The target is a HEAT repeat domain-containing protein from Actinomycetota, or possibly one domain of it. The site was a stretch of helices and connecting loops bearing aromatic and acidic side chains, and the starting design was a helical minibinder of 65 residues.

Target sequence: MMLGLERRRLIRALVDGDEAERWAAAQALSGRSDRRTVRSVERILEDGGEDAPRAAAAYVLGFSGEIDAAALLARTLADREESVVVRAYAAEALGHLLQYETVLAEVRAAIRGGLRDPAAEVRFWSAFAAGVLGLQETHPHLVHLADTDGNEIAGWWTVAEEAEWALRVLNGEEDPPLPQRA

Starting binder: MDSEELRSSLVFRVIIRRRLRAKQLSGQSEEEIIEQALDLAEKKARRKGDEELLEVIERLREEYR

A model of the two together, with the target as the first chain:
Amino acid sequence: MMLGLERRRLIRALVDGDEAERWAAAQALSGRSDRRTVRSVERILEDGGEDAPRAAAAYVLGFSGEIDAAALLARTLADREESVVVRAYAAEALGHLLQYETVLAEVRAAIRGGLRDPAAEVRFWSAFAAGVLGLQETHPHLVHLADTDGNEIAGWWTVAEEAEWALRVLNGEEDPPLPQRA
Amino acid sequence: MDSEELRSSLVFRVIIRRRLRAKQLSGQSEEEIIEQALDLAEKKARRKGDEELLEVIERLREEYR
Repeated sequence: MMLGLERRRLIRALVDGDEAERWAAAQALSGRSDRRTVRSVERILEDGGEDAPRAAAAYVLGFSGEIDAAALLARTLADREESVVVRAYAAEALGHLLQYETVLAEVRAAIRGGLRDPAAEVRFWSAFAAGVLGLQETHPHLVHLADTDGNEIAGWWTVAEEAEWALRVLNGEEDPPLPQRA
Repeated sequence: MDSEELRSSLVFRVIIRRRLRAKQLSGQSEEEIIEQALDLAEKKARRKGDEELLEVIERLREEYR
């Protein structure tokens, strides 16, 4: 919350820090950022810098509460020239940012595209977003993923298992159990 | 907006924050990550002026305290 010097320190750590420093900065910025800070984080994602700072920027935007960031996250997810890690974090961020919000057509389209992404991590986090945002139009493709996509995401479970969880959410289950971890 | 729908959304956010621990993010505890998710929900509730939602958020904070 203390602004000015602390904000500059955290933004610098997000961009220039090692992995541990970057993610500590991302956590500190989450949920407590003002509009100026959010704009700085958006620039990190928009600029052609390294993947790791841009992935952390997407994470921060997901917890910013600034719903206008959704358009940038959706374009990031939809950009096939964007790295897998940044696309995956953009998909996850949309799921966090837009719960309890209206989800506009551009974002819905980006998530539908992410369910068909060549990268399993992007499909996994797009399934998460589809489920938690209630995107009923994604139901048929989630069924397809649940039936076919056995790719395991390190530290998590398979794309199929995430799609199955998302389907239970779309079908109205309030708190479906999480899949077993591998 | 229905408070039951929002409570379900907050539960999902909490579940999602627990998943983030599997990626071995910085040394923050699961409890700290959950608190950050509830802080976000409170920011949204205050923006909407939804007092009923703020009460739901306070109950969730106590549940995870």

Initially, the loop after the binder's first helix lay against target W23 and Q27. Its second helix ran past target F63 toward Y100 and E101. All structures and binding changes here came from computer predictions of the interface, and none was measured. Each mutant was made from, and compared with, the best design up to that point, called the template.

## Mutant 1: K48L

K48L left predicted affinity essentially unchanged. Binder K48 had rested against target Y100 and formed a salt bridge with E101. Leucine kept only the tyrosine contact, suggesting that this salt bridge contributed little. The starting design remained the template.

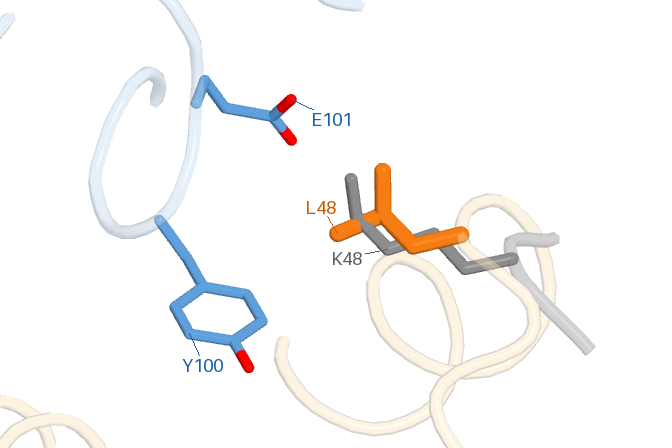
K48L beside target Y100 and E101, with the old side chain gray, the new one orange and target residues blue, as in all close-ups. Each close-up shows one of several predicted models, with close polar atoms joined by dashes; some don't hold up in repeat predictions, and the text doesn't count them.

## Mutant 2: Q28F, Q36M

With Q28F and Q36M, the binder was predicted to bind more tightly. In its loop, Q28 had touched only target Q27, whereas phenylalanine also reached W23 and Y59. In helix 2, methionine traded a hydrogen bond to the target's Q27 backbone for contacts with S30, Y59 and F63. The binder also repositioned, bringing its R18 against target L178.

Covering aromatic rings with nonpolar side chains plausibly explained the gain, though the two contributions could not be separated. Both substitutions were kept.

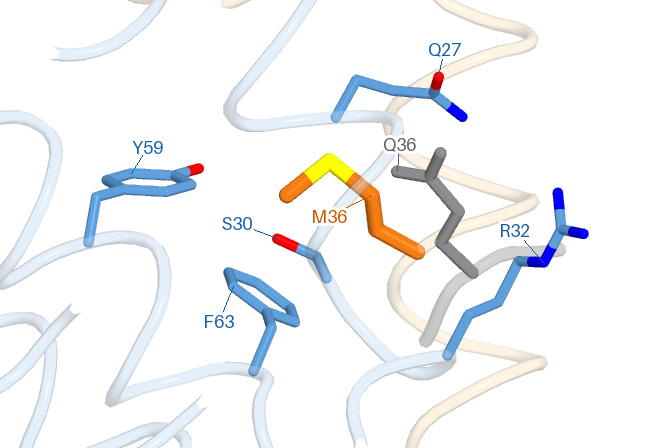
Q36M with target Q27, S30, R32, Y59 and F63.

## Mutant 3: I15A, R17K

Combining I15A and R17K was expected to reduce affinity. In the template, binder I15 had leaned on target Q99, and R17 had paired with D175. Alanine offers much less surface than isoleucine, while lysine preserves the charge. However, the mutant could not be placed reliably on the target, so the cause remained uncertain. Neither substitution was retained.

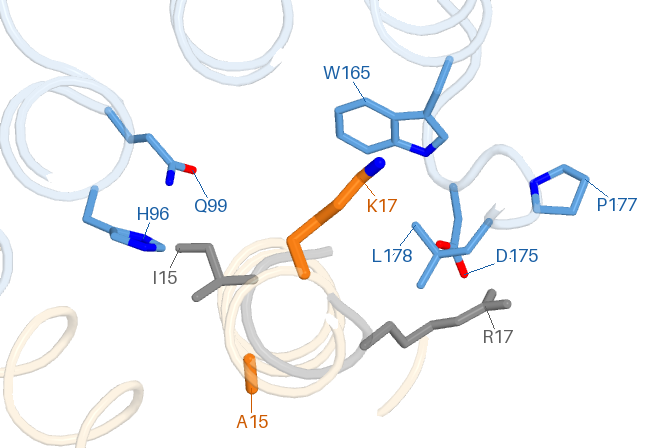
I15A and R17K overlaid on the template's pose, near target Q99, W165 and D175.

## Mutant 4: E5D, R21A, G27H

Predicted affinity increased with E5D, R21A and G27H. None of the original residues had touched the target consistently, and D5 did not either. Binder A21, however, settled against target W157, while H27 met W23 and hydrogen-bonded to Y89. Histidine suits such a spot because its ring offers both a flat face and polar nitrogens.

As the binder moved, its L40 reached target H96 and its K43 lost a salt bridge with E66. All three substitutions entered the template, with their individual effects unresolved.

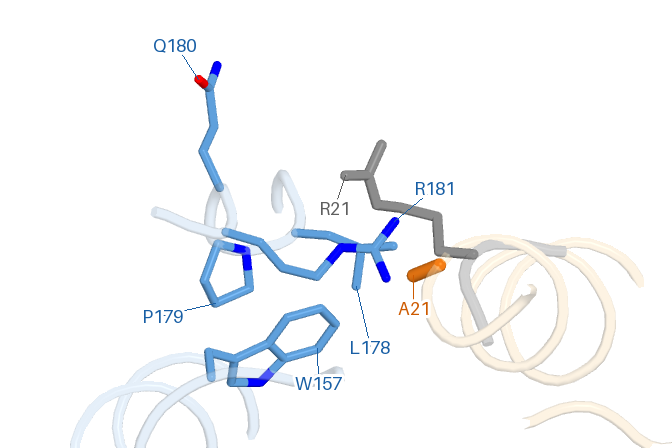
R21A near target W157, L178, P179, Q180 and R181.

## Mutant 5: L10V, V14L, A37H

The mutant carrying L10V, V14L and A37H was predicted to bind more tightly. Binder V10 kept the contact with target E174 but gave up Y100. V14 had only grazed target Q99, F128 and V132, whereas the longer leucine lay against V169, E174 and P176. H37 reached target F63 and H96 from a previously unengaged position.

Binder S8 also met target Y100, and I15 met F128 and V132, although K44 lost a salt bridge with E101. Fuller packing along both helices probably outweighed the losses, and the set was carried forward.

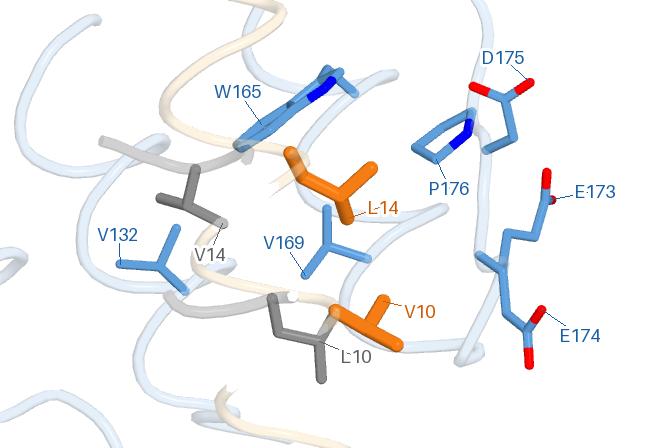
L10V and V14L with target V169, E174, P176 and their neighbors.

## Mutant 6: R7Y, A21P, K43F, K44E

Together, R7Y, A21P, K43F and K44E caused a large decrease in predicted affinity, and no dependable binding geometry emerged. Binder R7 had only skimmed the target around V132. A21 had touched target L178, K43 had lain along S64 and G65, and K44 had hydrogen-bonded to the backbone of H96, L97 and Q99.

Glutamate cannot donate to backbone carbonyls as lysine does, and proline can disrupt a helix. Either was a plausible cause, but neither was isolated. The template stood.

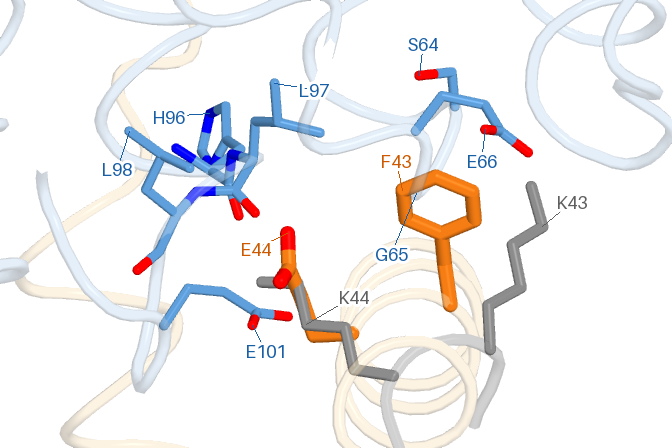
K43F and K44E superimposed on the template's pose, with target S64, G65, H96, L97 and E101.

## Mutant 7: H27N, M36K

H27N with M36K was predicted to bind more weakly. Binder H27 had contacted target W23 and hydrogen-bonded to it and to Y89, while asparagine made no lasting contact. Lysine at 36 retained target F63, reached S30 and hydrogen-bonded to Y59, but left Q27. Binder V11 and I15 also lost contacts with target Q99 and F128, respectively.

Removing a ring and introducing a charge may both have suited this aromatic patch poorly. The pair was dropped.

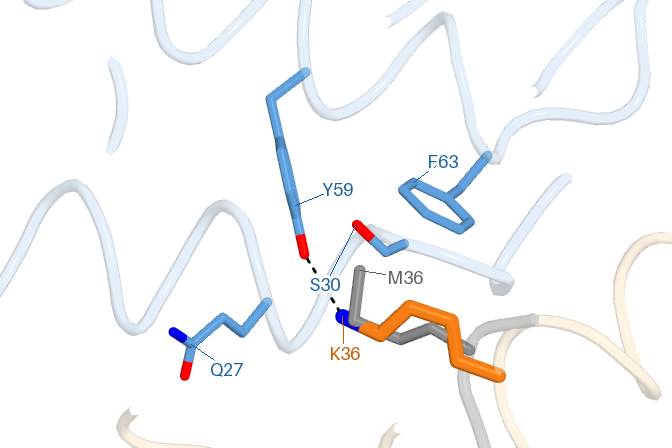
M36K among target Q27, S30, Y59 and F63.

## Mutant 8: L14W, M36V

L14W and M36V made no appreciable difference to predicted affinity. Tryptophan kept target E174 and P176 and exchanged V169 for D175. The shorter valine held on to F63 but no longer reached Q27 or Y59.

Among other changes, binder F12 found target Y100 and Q24 found W156, while R18 lost W156. Gains and losses may have canceled, and the template kept L14 and M36.

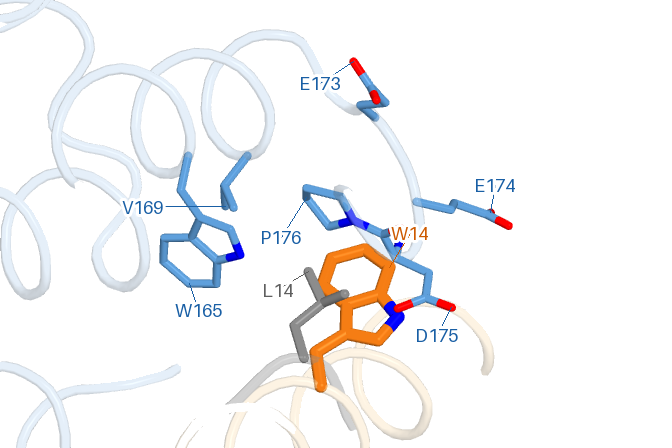
L14W alongside target V169, E174, D175 and P176.

## Mutant 9: R18Q, Q24M, L40Q, K44M

R18Q, Q24M, L40Q and K44M were together expected to reduce affinity sharply. Binder R18 had nestled among target F128, W156, W157, W165 and L178 while forming a salt bridge with E162. Glutamine maintained none of this. Arginine fits such a pocket because its flat, charged tip can lie against rings and pair with an acid.

Binder M44 kept target Y100 but lost the lysine's backbone hydrogen bonds, and M24 exchanged a backbone bond with target G155 for contact with W156. Binder Q40 stayed against target F63 and added hydrogen bonds to the backbone of G62, G65 and H96. The binder shifted as well. Losing R18 and K44 seemed the likeliest explanation, though neither was tested alone, and the mutant was discarded.

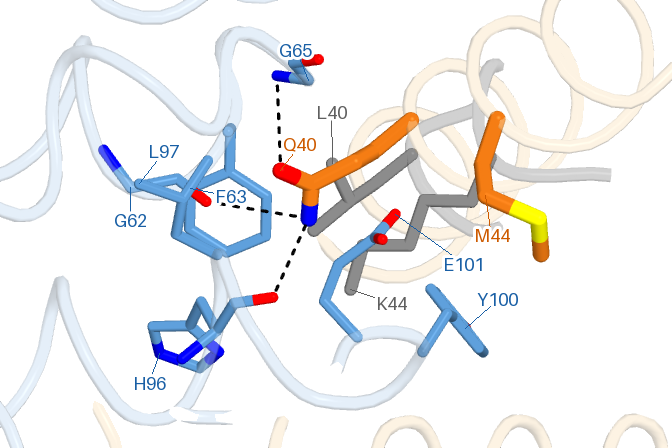
L40Q and K44M with target G62, F63, G65, H96 and Y100.

## Mutant 10: R7Y, R19Y, L40M

Predicted affinity decreased with R7Y, R19Y and L40M. Binder Y7, like the arginine, only brushed the target near V132. Y19 kept target W156 and added hydrogen bonds to E92 and H96, while M40 added G65 to the leucine's contacts with F63 and H96.

These local changes did not explain the decline. Losses elsewhere may have mattered, including the backbone bonds from binder K23 to target G155 and from binder K44 to target H96. The template was unchanged.

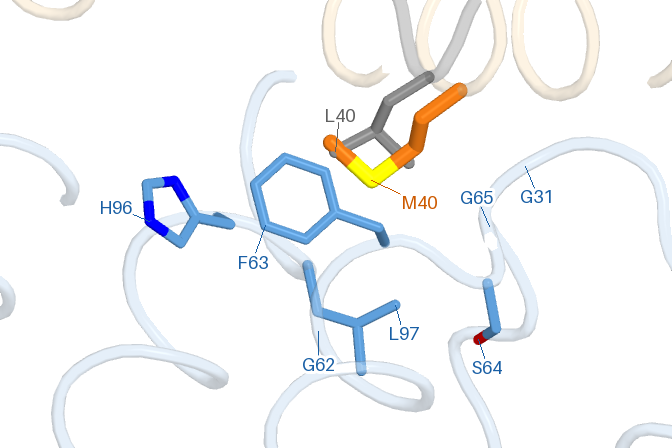
L40M near target F63, G65 and H96.

## Mutant 11: L25A

L25A was expected to enhance affinity. Neither side chain at this loop position touched the target consistently in this comparison. Binder K44 gained contact with target L97, while V11 lost Q99 and I15 lost F128. The contacts offered no clear reason for the gain, although a smaller residue may have let the loop settle more easily. A25 joined the template.

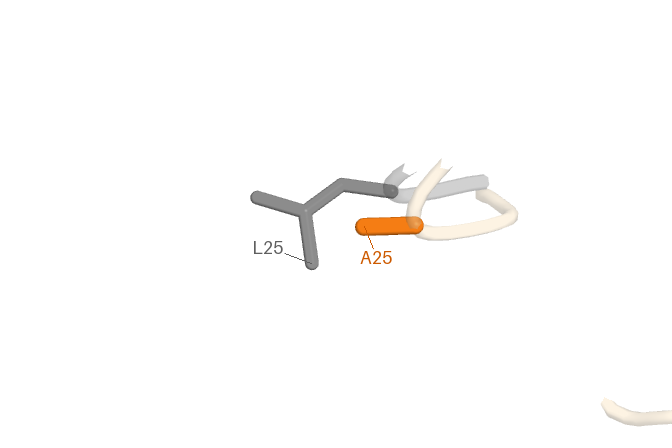
L25A, with no target residue close enough to be drawn.

## Mutant 12: H27G, M36R, K43R

With H27G, M36R and K43R, the binder was predicted to bind much more weakly, and its placement became uncertain. Glycine removed the ring that had met target W23. Arginine put a bulky, charged group where binder M36 had covered target Q27, Y59 and F63. K43R preserved the charge but reshaped a side chain that had bonded to the backbone of target S30 and F63.

The result echoed mutant 7, which also changed positions 27 and 36, without singling out either. None of the substitutions was kept.

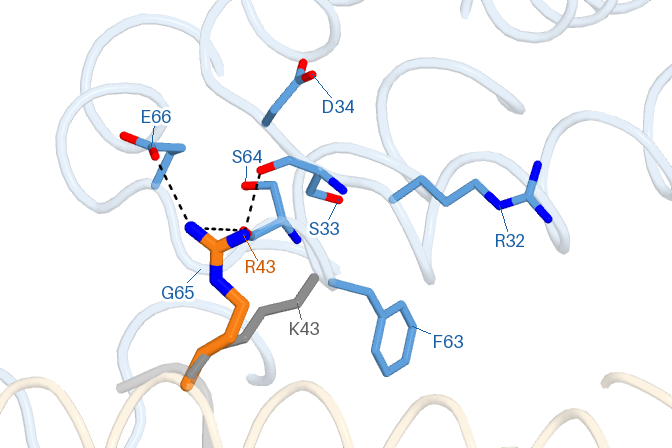
K43R laid out beside target S33, F63, S64, G65 and E66.

## Mutant 13: R7Q

R7Q was predicted to bind about as tightly as the template. Glutamine lost the arginine's hydrogen bond to the backbone of target V169, and binder K44 slipped away from target L97. That bond apparently mattered little, but with nothing gained, R7 stayed.

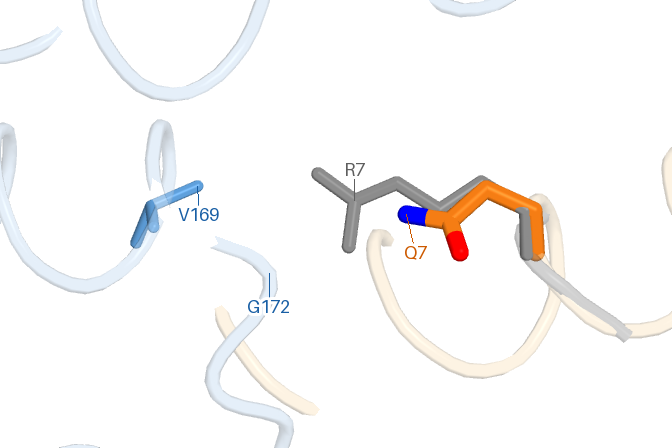
R7Q next to target V169 and G172.

## Mutant 14: S8A

S8A increased predicted affinity. Alanine still lay against target Y100, although the hydrogen bond from the binder's backbone to that residue disappeared. Binder V11 gained target Q99 and V132, and F12 gained Q99, while I15 lost Q99 and K44 lost L97.

Alanine favors helices more than serine does and presents a nonpolar methyl group to the tyrosine, so helix 1 may have seated better. The substitution was adopted.

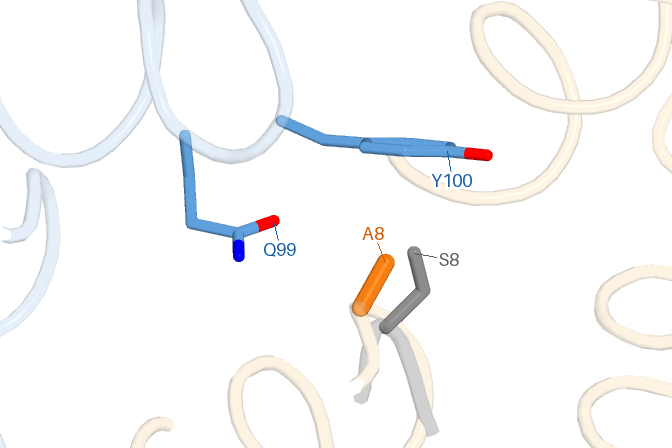
S8A beside target Q99 and Y100.

## Mutant 15: E30R

E30R had little effect on predicted affinity. Neither charge at this position in binder helix 2 engaged the target, which probably explained the tolerance. Binder K44 rearranged, gaining a salt bridge with target E101 and losing its bond to the H96 backbone. The template retained E30.

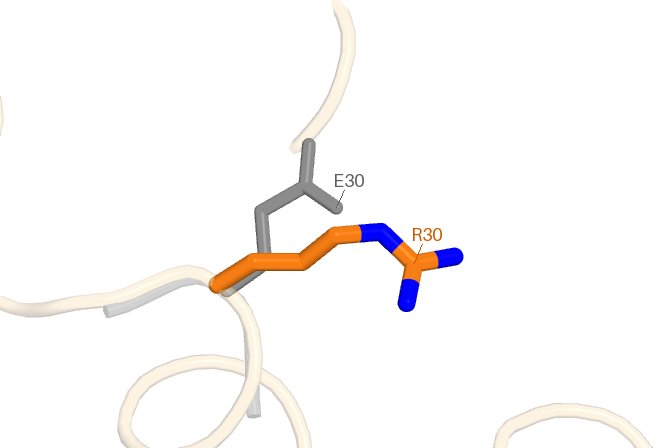
E30R, shown without target residues because none lies close enough.

## Mutant 16: V11I, I15T, R17E, K23L

The combination of V11I, I15T, R17E and K23L was predicted to bind more tightly. Binder I11 preserved the contacts with target Q99 and V132. T15 gave up target V132 but kept F128 and hydrogen-bonded to Q99, a sensible fit for threonine's methyl and hydroxyl groups.

Binder E17 lost the salt bridge with target D175 and only grazed L178, while L23 lost G155 and R181. Meanwhile, binder R7 gained hydrogen bonds to the backbone of target G172 and E173. The new polar contacts may have outweighed the losses, but no substitution could be credited alone. All four were carried forward.

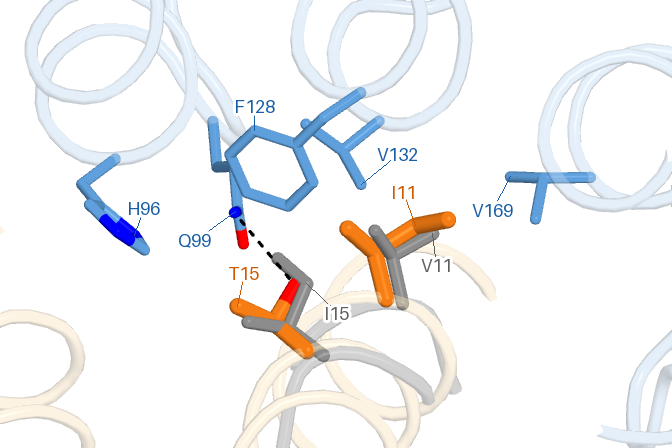
V11I and I15T with target H96, Q99, F128, V132 and V169.

## Mutant 17: V10A, R47F, L53F

Predicted affinity held roughly steady with V10A, R47F and L53F. Binder A10 no longer reached target E174, F47 lost the arginine's salt bridge with E101, and F53 touched Y100 as leucine had. Binder K44 picked up a salt bridge with target E101, possibly compensating. The set was not adopted.

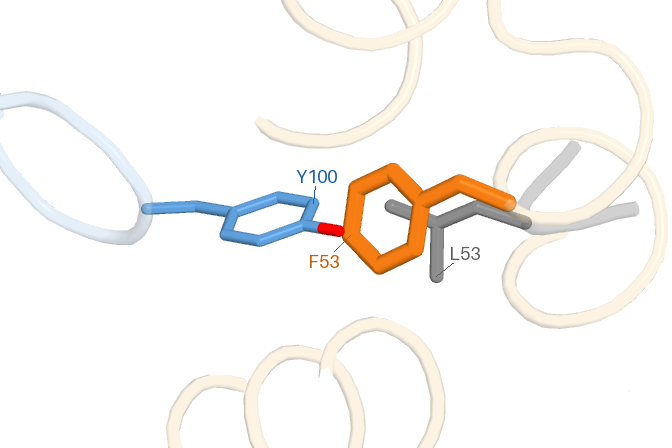
L53F against target Y100.

## Mutant 18: K43L

K43L was predicted to bind more weakly. Binder K43 had donated a hydrogen bond to the backbone of target S64, whereas leucine made only glancing contact with S33 and S64. This single substitution suggested that the target loop favored a long side chain with a hydrogen-bond donor at its tip. Lysine was retained.

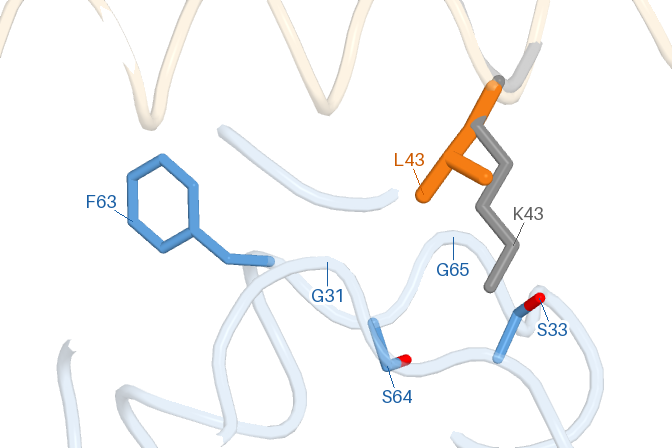
K43L near target G31, S33, F63, S64 and G65.

## What the predictions favored

The best design was mutant 16, which included the substitutions from mutants 2, 4, 5, 11 and 14. Its interface was modeled with confidence, and it was predicted to bind much more tightly than the starting design.

Final binder: MDSEDLRASVIFRLTIERRLAALQASHFSEEEIIEMHLDLAEKKARRKGDEELLEVIERLREEYR

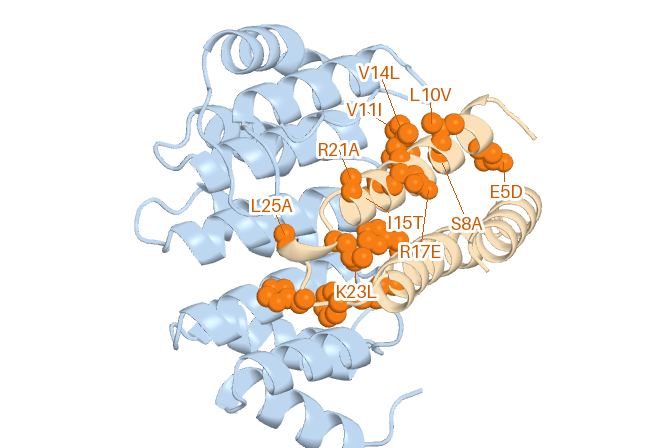
The final complex, with the target pale blue, the binder pale orange and side chains that differ from the start as orange spheres.

The predictions favored rings and nonpolar side chains over the target's W23, Y59, F63 and H96, supplied by binder H27, F28, M36, H37 and L40. Along helix 1, they favored alanine at 8 against target Y100, aliphatic residues at 11 and 14, and threonine at 15 between target Q99 and F128. Small residues suited binder positions 21 and 25, which ended up beside target W157 and W156, respectively.

The positive charges that seemed most useful were binder R18, in the aromatic pocket beside target E162, and K43 and K44, which bonded to the target backbone. Of these, only K43 was tested alone. Individual salt bridges from binder positions 17, 47 and 48 appeared dispensable.

Although the evidence came mostly from combined substitutions, the predictions argued against removing the ring at binder position 27, placing a positive charge at 36, putting proline at 21, or replacing R18, K43 or K44.